# Antibody variants against a KfrB domain-containing protein

The target is a KfrB domain-containing protein from Nitrosospira, possibly a single domain of it: MSQDTAPKKQRILVMNGQRLIQTDEDGKWVTQKVGKAGSLKPGIYAAYMATDADKALQHTGIVFHIDERYVYLQEPHGNTRHPLKAFDAVPENGKTICITYEAGRALTTAVVLSPTHKLTR

The starting binder is an antibody Fv: VH: QVELVQSGAEVKKPGESLKISCKGSGYISEYDWFGWVRQAPGKGLEWMGIIDPEDSDTRYSPSFQGQVTISADKSISTAYLQWSSLKASDTAMYYCATYHTDRARFTYWGQGTLVTVSS VL: DIALTQPASVSGSPGQSITISCTGTSSNIGAFDLVSWYQQHPGKAPKLMIYDVSKRPSGVSNRFSGSKSGNTASLTISGLQAEDEADYYCSSYDFSYTAQVFGGGTKLTVL

The two are predicted to dock like this:
């Protein structure tokens, strides 16, 4: 069991309808928690590569992880992390949202895709 | 120990509907879904999809999405595979198996159900 | 149609060791330590022989072993016996195809 003195790299593995929260334990990804994937597409979401969101910009993407400090968003240009305390209401994993900042507060709006434009999986 | 017992062999004509079943008994862990695997005569194994019997959460292979319906009845620990209109190319052995979603493996297999579709 | 690549057949004599390869990609075998191997005798359901690359279920002989390097997994059968003659399939999840995928199968003949 690794020491709790330093943050471990985290990633989210989505497969078979499951969302696996994994940490890097000496070069090996170890599953710490399992939940339902919901609408998250299968794949690997690298929370450890997320950069601090530029609060001057609008951020649109899918919420793939939430921890004690951050909400993590996958955007076309890379993953971003957003201070959890900036949100009045915590976003939900699997939702596509748009985040803007006003006076340090994160304002969210849902991004709704038209059913007639959605491709079948 | 888990046991999977499938319904008997079927002989059908093109255009007919069919629903085959797989009944599980014994301890099935919360991580084991029911899975369906197809094997055409003389061919290899193909994953069709999986279903969580607790809430019917269903995941299909892209090759079988829209081609079949997978369903379950948790009250009798039974999964189903269903066609609305059979084709001759549906002739195959169909296995059900327990599928561990977190470890991506099949553990216990049913005996198979042979489906023959011919004029 | 996505499948892992296996040789169509392998053969060996009783008492020898043989190895069956299973080559995938970085989206399946290369991405996870979740390779499994299944034995299928004619007319029978498949049987799990190896899971998590190298682990054996209870009741599977220690003559069966598994390993992986990069995108290639291997099943090794030592001390070949006549009853080992069967078809062998590897399998892994593929996150790009979003499905469990199988190899094409390998027929093992014991001469």
């Amino acid at each position: 069991m690794s020491q709790d003195t330093a943050p471990k790299k985290q990633r989210i593995l989505v497969m078979n309808g499951q969302r696996l929260i994994q940490t890097d334990e000496d070069g090996k990804w170890v599953t710490q928690k399992v939940g339902k994937a919901g609408s998250l597409k299968p794949g690997i979401y690298a929370a450890y590569m997320a950069t601090d969101a530029d609060k001057a910009l609008q951020h649109t993407g899918i919420v793939f992880h939430i921890d004690e400090r951050y909400v993590y968003l996958q955007e076309p240009h890379g993953n971003t992390r957003h201070p959890l305390k900036a949100f009045d209401a915590v976003p939900e994993n699997g939702k596509t949202i748009c985040i803007t900042y006003e006076a340090g507060r994160a304002l969210t709006t849902a991004v709704v895709l038209s059913p007639t434009h959605k491709l079948t999986r | 120990q888990v046991e999977l017992v499938q319904s008997g062999a079927e002989v059908k004509k093109p255009g007919e509907s069919l629903k085959i079943s797989c009944k599980g008994s014994g301890y099935i862990s919360e991580y084991d879904w029911f899975g369906w695997v197809r094997q055409a005569p003389g061919k290899g194994l193909e994953w069709m999809g999986i279903i969580d019997p607790e809430d019917s959460d269903t995941r299909y292979s892209p090759s079988f999405q829209g081609q079949v319906t997978i369903s379950a009845d948790k009250s009798i620990s039974t999964a189903y595979l269903q066609w609305s209109s059979l084709k001759a190319s549906d002739t195959a052995m169909y296995y059900c198996a327990t599928y561990h979603t977190d470890r991506a493996r099949f553990t216990y297999w049913g005996q198979g159900t042979l489906v023959t579709v011919s004029s | 149609d996505i499948a892992l690549t296996q040789p169509a057949s392998v053969s060996g004599s009783p008492g020898q060791s043989i190895t069956i390869s299973c080559t995938g990609t970085s989206s399946n075998i290369g991405a996870f330590d979740l390779v499994s191997w299944y034995q299928q005798h004619p007319g029978k359901a498949p049987k799990l022989m190896i899971y998590d690359v190298s682990k054996r279920p209870s009741g599977v002989s220690n003559r069966f072993s598994g390993s992986k390097s990069g995108n290639t997994a291997s099943l090794t059968i030592s001390g070949l016996q006549a009853e080992d003659e069967a078809d062998y399939y590897c399998s892994s999840y593929d996150f790009s195809y979003t499905a469990q995928v199988f190899g094409g199968g390998t027929k093992l003949t014991v001469l």

Residues are numbered sequentially along each chain, not by an antibody scheme. All structures and effects on binding described here come from computation rather than experiment.

The site is built from strands and adjoining loops. In the starting model, heavy I50, Y99 and T101 gather around target N16, while heavy D52, D55 and D57 form salt bridges with target K36. The light chain covers a largely nonpolar patch formed by target L13, M15, P42, G43 and I44. Each step mutates the incumbent, the best design so far.

## CDR-L3 and the surroundings of target N16

Step 1, light F95E, is expected to reduce affinity and is not kept. The phenylalanine lies against target G43 and I44, whereas the glutamate variant cannot be placed reliably. A charged carboxylate is probably a poor substitute for a ring on this nonpolar surface.

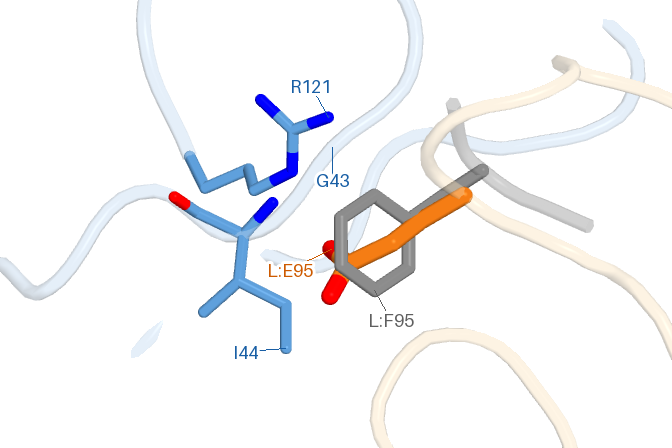
Light F95E is shown with target G43, I44 and R121, with the old side chain in gray, the new one in orange and target residues in blue. Each close-up shows one of several predicted models, with close polar atoms joined by dashes; a bond that most other predictions lack is treated as absent in the text.

With heavy I50V in step 2, the modelled interface deteriorates, so the starting design stays. The CDR-H2 isoleucine touches target N16. Valine is one carbon smaller and may fall short, although the variant's model is too uncertain to show this.

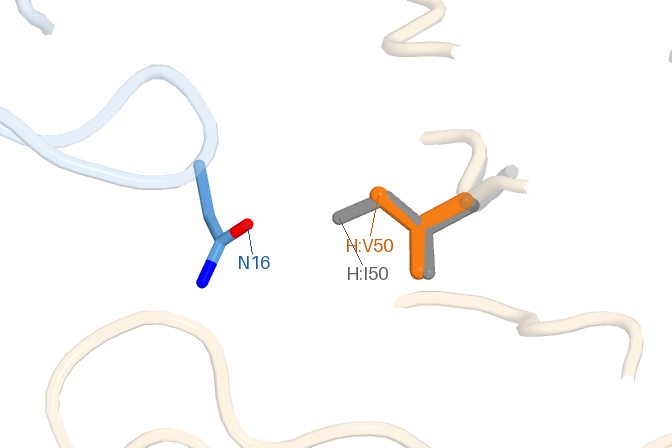
Heavy I50V is shown beside target N16.

Heavy T101V, step 3, is expected to enhance affinity and becomes the incumbent. This CDR-H3 position keeps its backbone hydrogen bond and packing with target N16, while its hydrogen bond to target Q18 gives way to packing. Heavy D102 now hydrogen-bonds to that glutamine, and heavy D55 loses its salt bridge to target K36. Valine has threonine's shape with a methyl replacing the hydroxyl, which suggests that nonpolar contact suits this spot despite its polar neighbours.

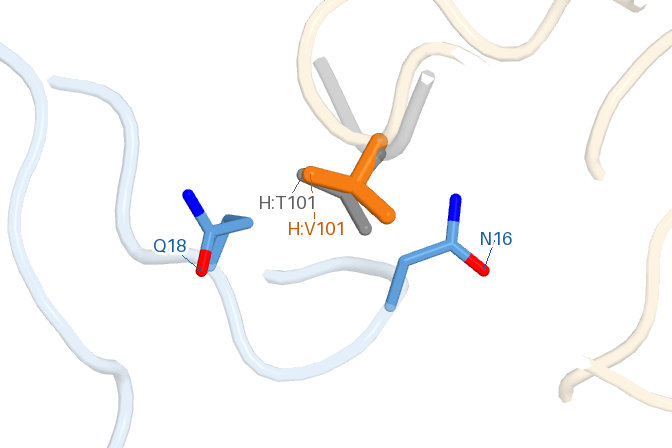
Heavy T101V is shown with target N16 and Q18.

In step 4, heavy V101I is expected to hurt considerably, and valine stays. Its contacts with target N16 and Q18 give way to an arrangement that cannot be modelled with confidence. The extra carbon may be hard to accommodate in this particular incumbent.

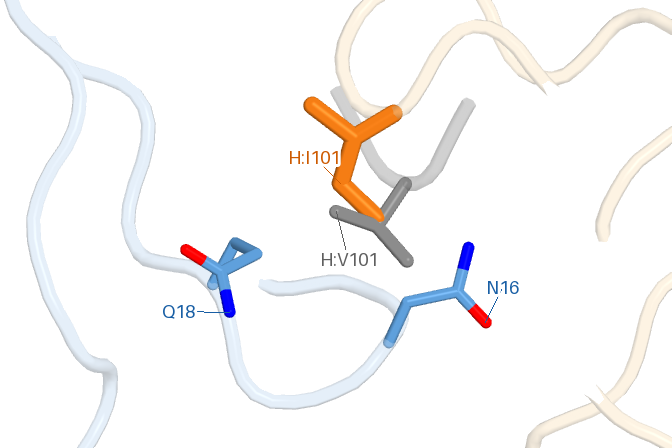
Heavy V101I appears beside target N16 and Q18.

The modelled interface deteriorates sharply with light Y93I in step 5, which is discarded. The CDR-L3 tyrosine rests against target M15 and N16; the variant has no dependable placement. A short, branched side chain probably cannot cover the same surface as the ring.

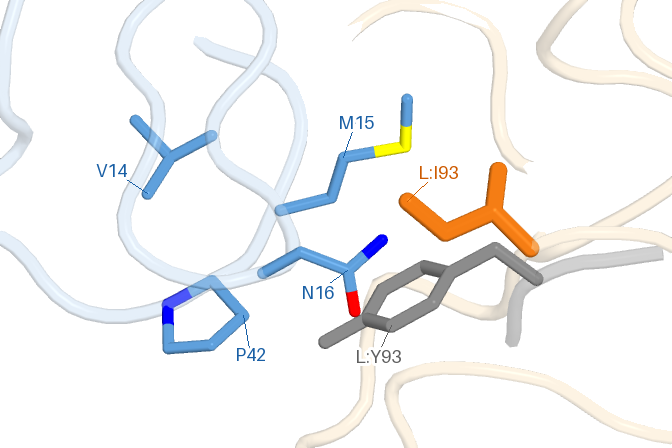
Light Y93I is laid onto the incumbent's pose, with target V14, M15, N16 and P42.

## The heavy-chain loops

Step 6, heavy V101M/R103Y, is expected to reduce affinity greatly, and neither mutation is kept. Heavy V101 fits against target N16 and Q18, while heavy R103 only grazes target M15. The variant's contacts are uncertain, and the loss cannot be assigned to either mutation alone.

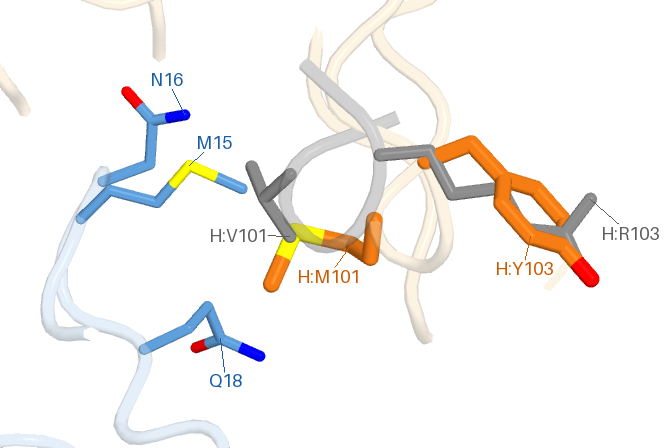
Heavy V101M/R103Y is laid onto the incumbent's pose, with target M15, N16 and Q18.

Heavy D57S is expected to hurt in step 7, so aspartate remains. Despite the salt bridge in the starting model, this aspartate has no persistent target contact in the incumbent, and serine makes none either. Heavy D102 loses its hydrogen bond to target Q18. Removing negative charge near target K36 may matter, but direct contacts do not explain the result.

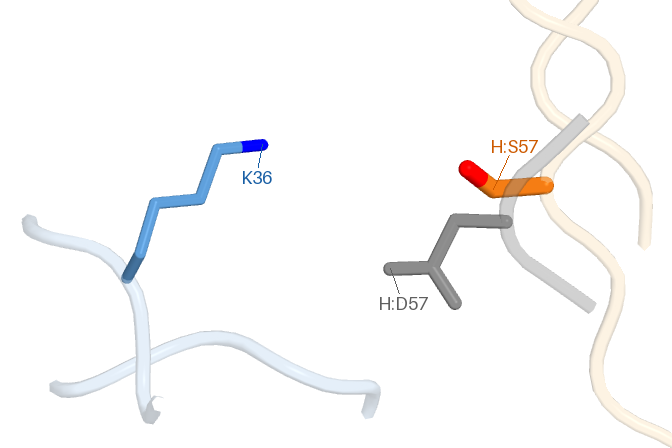
Heavy D57S is shown with target K36.

## CDR-L3 beside target M15

Step 8, light Y93M, is expected to reduce affinity substantially and is dropped. The tyrosine's contacts with target M15 and N16 have no trustworthy counterpart in the variant. Methionine is nonpolar but flexible, so hydrophobicity alone appears insufficient here.

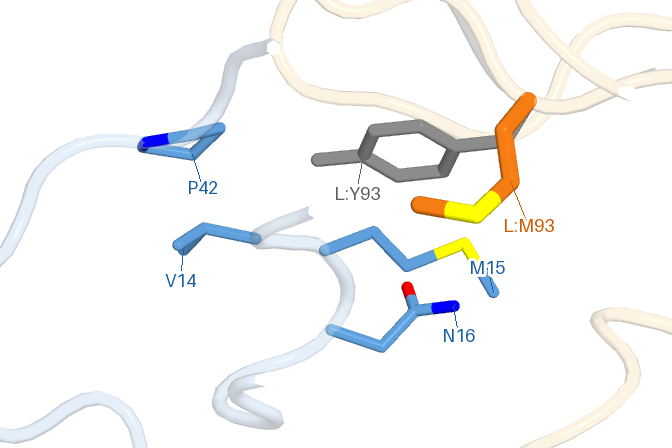
Light Y93M is overlaid on the incumbent's pose, with target V14, M15, N16 and P42.

Light Y93W, step 9, leaves predicted affinity about the same, and tyrosine stays. Tryptophan retains contact with target M15 and exchanges target N16 for P42, while light F95 loses contact with target G43. Set against isoleucine and methionine, this suggests that a broad aromatic face is what matters.

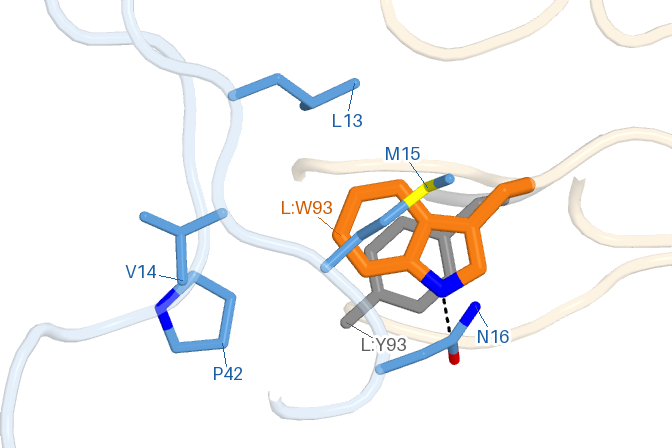
Light Y93W is shown with target L13, V14, M15, N16 and P42.

## CDR-L1 and CDR-H2

With light F32I in step 10, the modelled interface improves, giving a new incumbent. The CDR-L1 phenylalanine contacts target L13; isoleucine reaches both target L13 and I44, plausibly because its branched shape fits these aliphatic side chains better.

Contacts also shift elsewhere, so the gain may not be wholly local. Heavy D55 and D57 regain salt bridges with target K36, and heavy D102 leaves target Q18 and V34 for L20. Light A31 loses a backbone hydrogen bond to target R11.

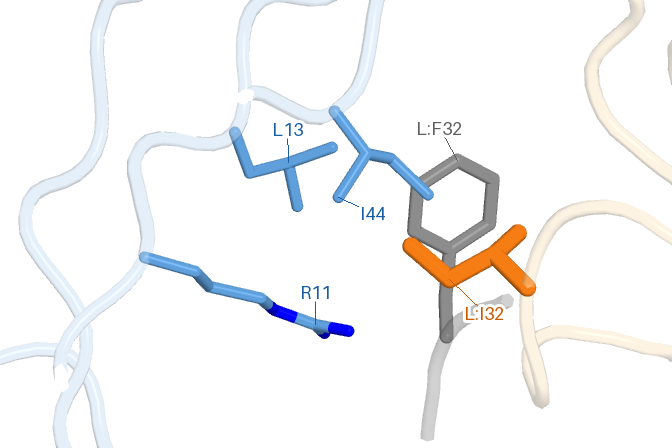
Light F32I is shown with target R11, L13 and I44.

Step 11, heavy P53L, is expected to make little difference and is not carried forward. Neither proline nor leucine at this CDR-H2 position engages the target consistently, which fits the neutral result.

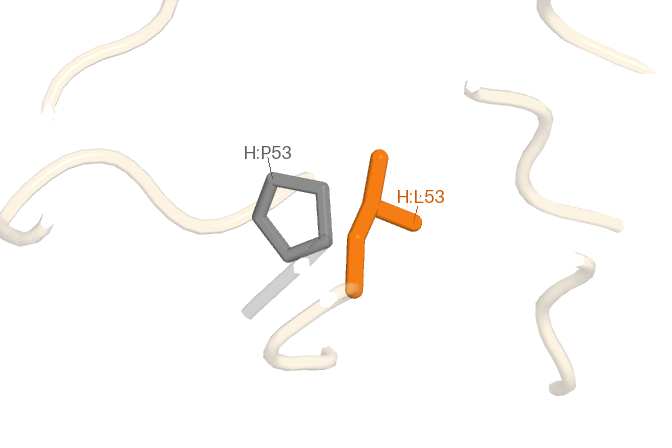
Heavy P53L is shown with no target residue close enough to draw.

## The light chain around target P42

Light A31F/F95W is expected to hurt severely in step 12, and the incumbent stands. Light A31 only brushes target I44, while light F95 spans target L13, M15, P42, G43 and I44. In the variant, light F31 takes over target G43 and I44. Light W95 keeps the remaining contacts and adds a hydrogen bond to the backbone of target V14. The enlarged side chains may compete for one patch, but their effects are not separated, and the new contacts do not themselves explain the loss.

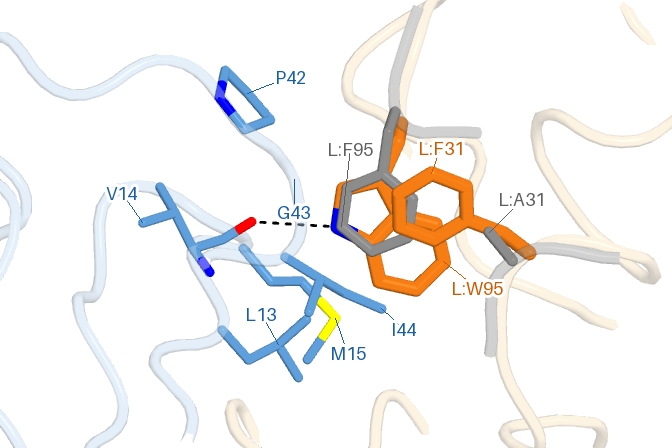
Light A31F/F95W is shown with target L13, V14, M15, P42, G43 and I44.

In step 13, light Y93R makes the modelled interface deteriorate markedly and is rejected. Tyrosine lies over target M15 and N16, whereas the arginine variant's position is unresolved. A flexible, charged side chain seems unable to stand in for the ring, consistent with an aromatic preference.

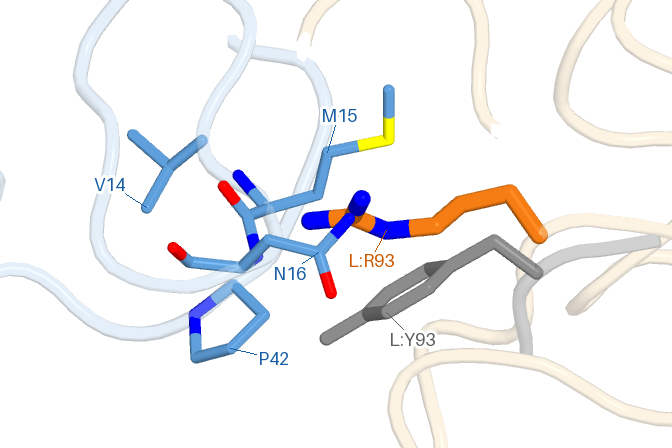
Light Y93R is overlaid on the incumbent's pose, with target V14, M15, N16 and P42.

Step 14, heavy R103L/light T98D, is expected to help, and both mutations enter the incumbent. Heavy R103 has marginal contact with target M15 and W29, and leucine keeps only the former. Light D98 preserves threonine's contact with target P42 and adds a hydrogen bond to the backbone of target N16. Light Y93 also gains a bond to that backbone, while light F95 loses contact with target M15. A carboxylate is a good acceptor for a backbone amide, which could explain the gain, but neither mutation is tested alone.

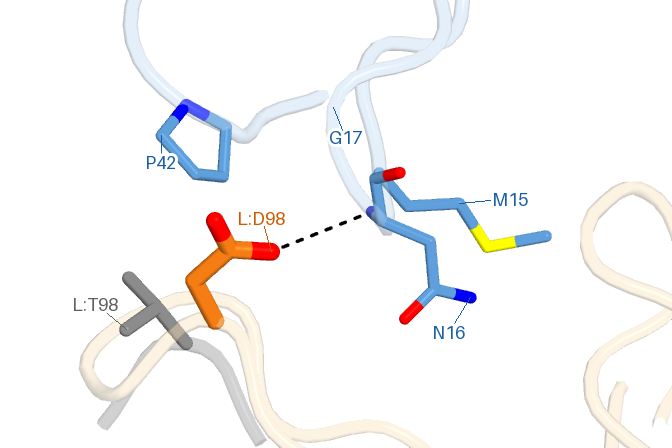
Light T98D is shown with target M15, N16, G17 and P42.

## CDR-H3 along target M15 to Q18

Heavy V101I recurs in step 15, with essentially no change in predicted affinity; valine is retained. Isoleucine still lies against target N16 and Q18 but lacks valine's backbone hydrogen bond, and heavy Y99 loses its packing against target N16. In possible compensation, heavy Y31 meets target V34, and heavy D57 and D102 hydrogen-bond to target Q18 and T31, respectively. The contrast with step 4 suggests that tolerance of isoleucine depends on the rest of the binder.

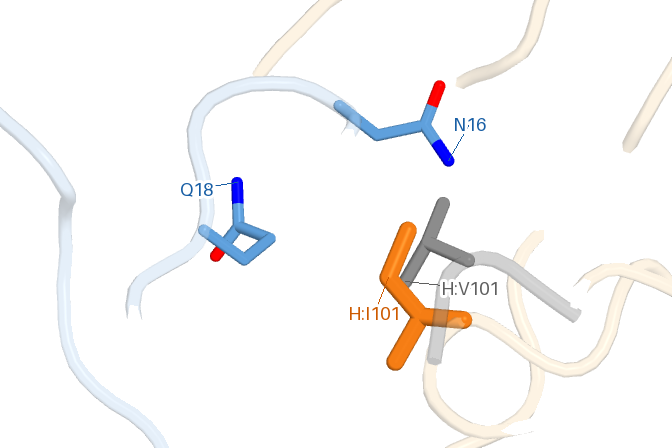
Heavy V101I is shown with target N16 and Q18.

Step 16, heavy L103P, is expected to reduce affinity and is set aside. Leucine's slight contact with target M15 disappears. Heavy A104 also loses that methionine, and heavy V101 loses its backbone hydrogen bond to target N16. Proline's constrained backbone may reshape the loop. New contacts from heavy Y31, D52 and D102 to target V34, K36 and T31, respectively, do not compensate, nor does separating the like charges of light K55 and target K28.

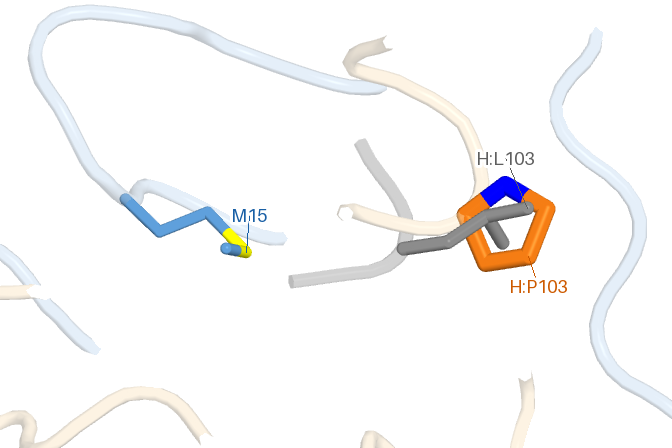
Heavy L103P is shown beside target M15.

## The whole interface

The best design is the incumbent from step 14, carrying heavy T101V/R103L and light F32I/T98D. Its interface is modelled with confidence and is predicted to be far better than that of the start.

Its sequence is: VH: QVELVQSGAEVKKPGESLKISCKGSGYISEYDWFGWVRQAPGKGLEWMGIIDPEDSDTRYSPSFQGQVTISADKSISTAYLQWSSLKASDTAMYYCATYHVDLARFTYWGQGTLVTVSS VL: DIALTQPASVSGSPGQSITISCTGTSSNIGAIDLVSWYQQHPGKAPKLMIYDVSKRPSGVSNRFSGSKSGNTASLTISGLQAEDEADYYCSSYDFSYDAQVFGGGTKLTVL

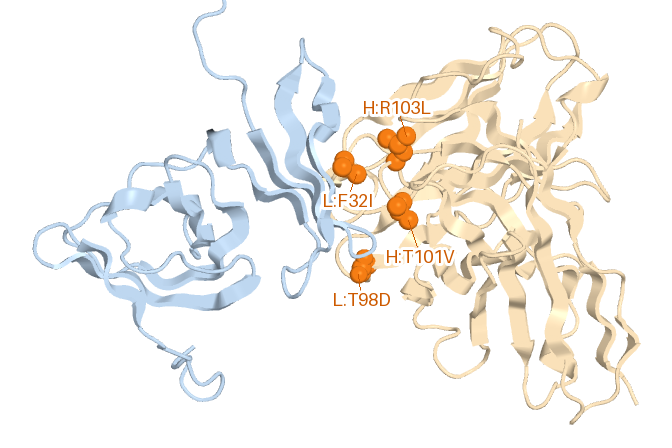
The whole final complex is shown with the target in pale blue, the binder in pale orange and side chains that differ from the start as orange spheres.

The predictions favor a binder that surrounds target N16 with close packing and hydrogen bonds. On the heavy chain, this means a compact valine at 101 alongside Y99, and isoleucine rather than valine at 50. Light Y93 and D98 bond to the backbone of target N16, although the aspartate is supported only together with heavy L103.

Over the nonpolar patch, the predictions favor an aromatic ring at light 93, either tyrosine or tryptophan, and phenylalanine at light 95. Isoleucine at light 32 spans target L13 and I44. Aspartates at heavy 55 and 57 complement target K36.

The models argue against nonaromatic residues at light 93, glutamate at light 95, serine at heavy 57 and proline at heavy 103, as well as the pairs light A31F/F95W and heavy V101M/R103Y. Enlarging heavy V101 to isoleucine is expected to be neutral at best and, in some backgrounds, very costly.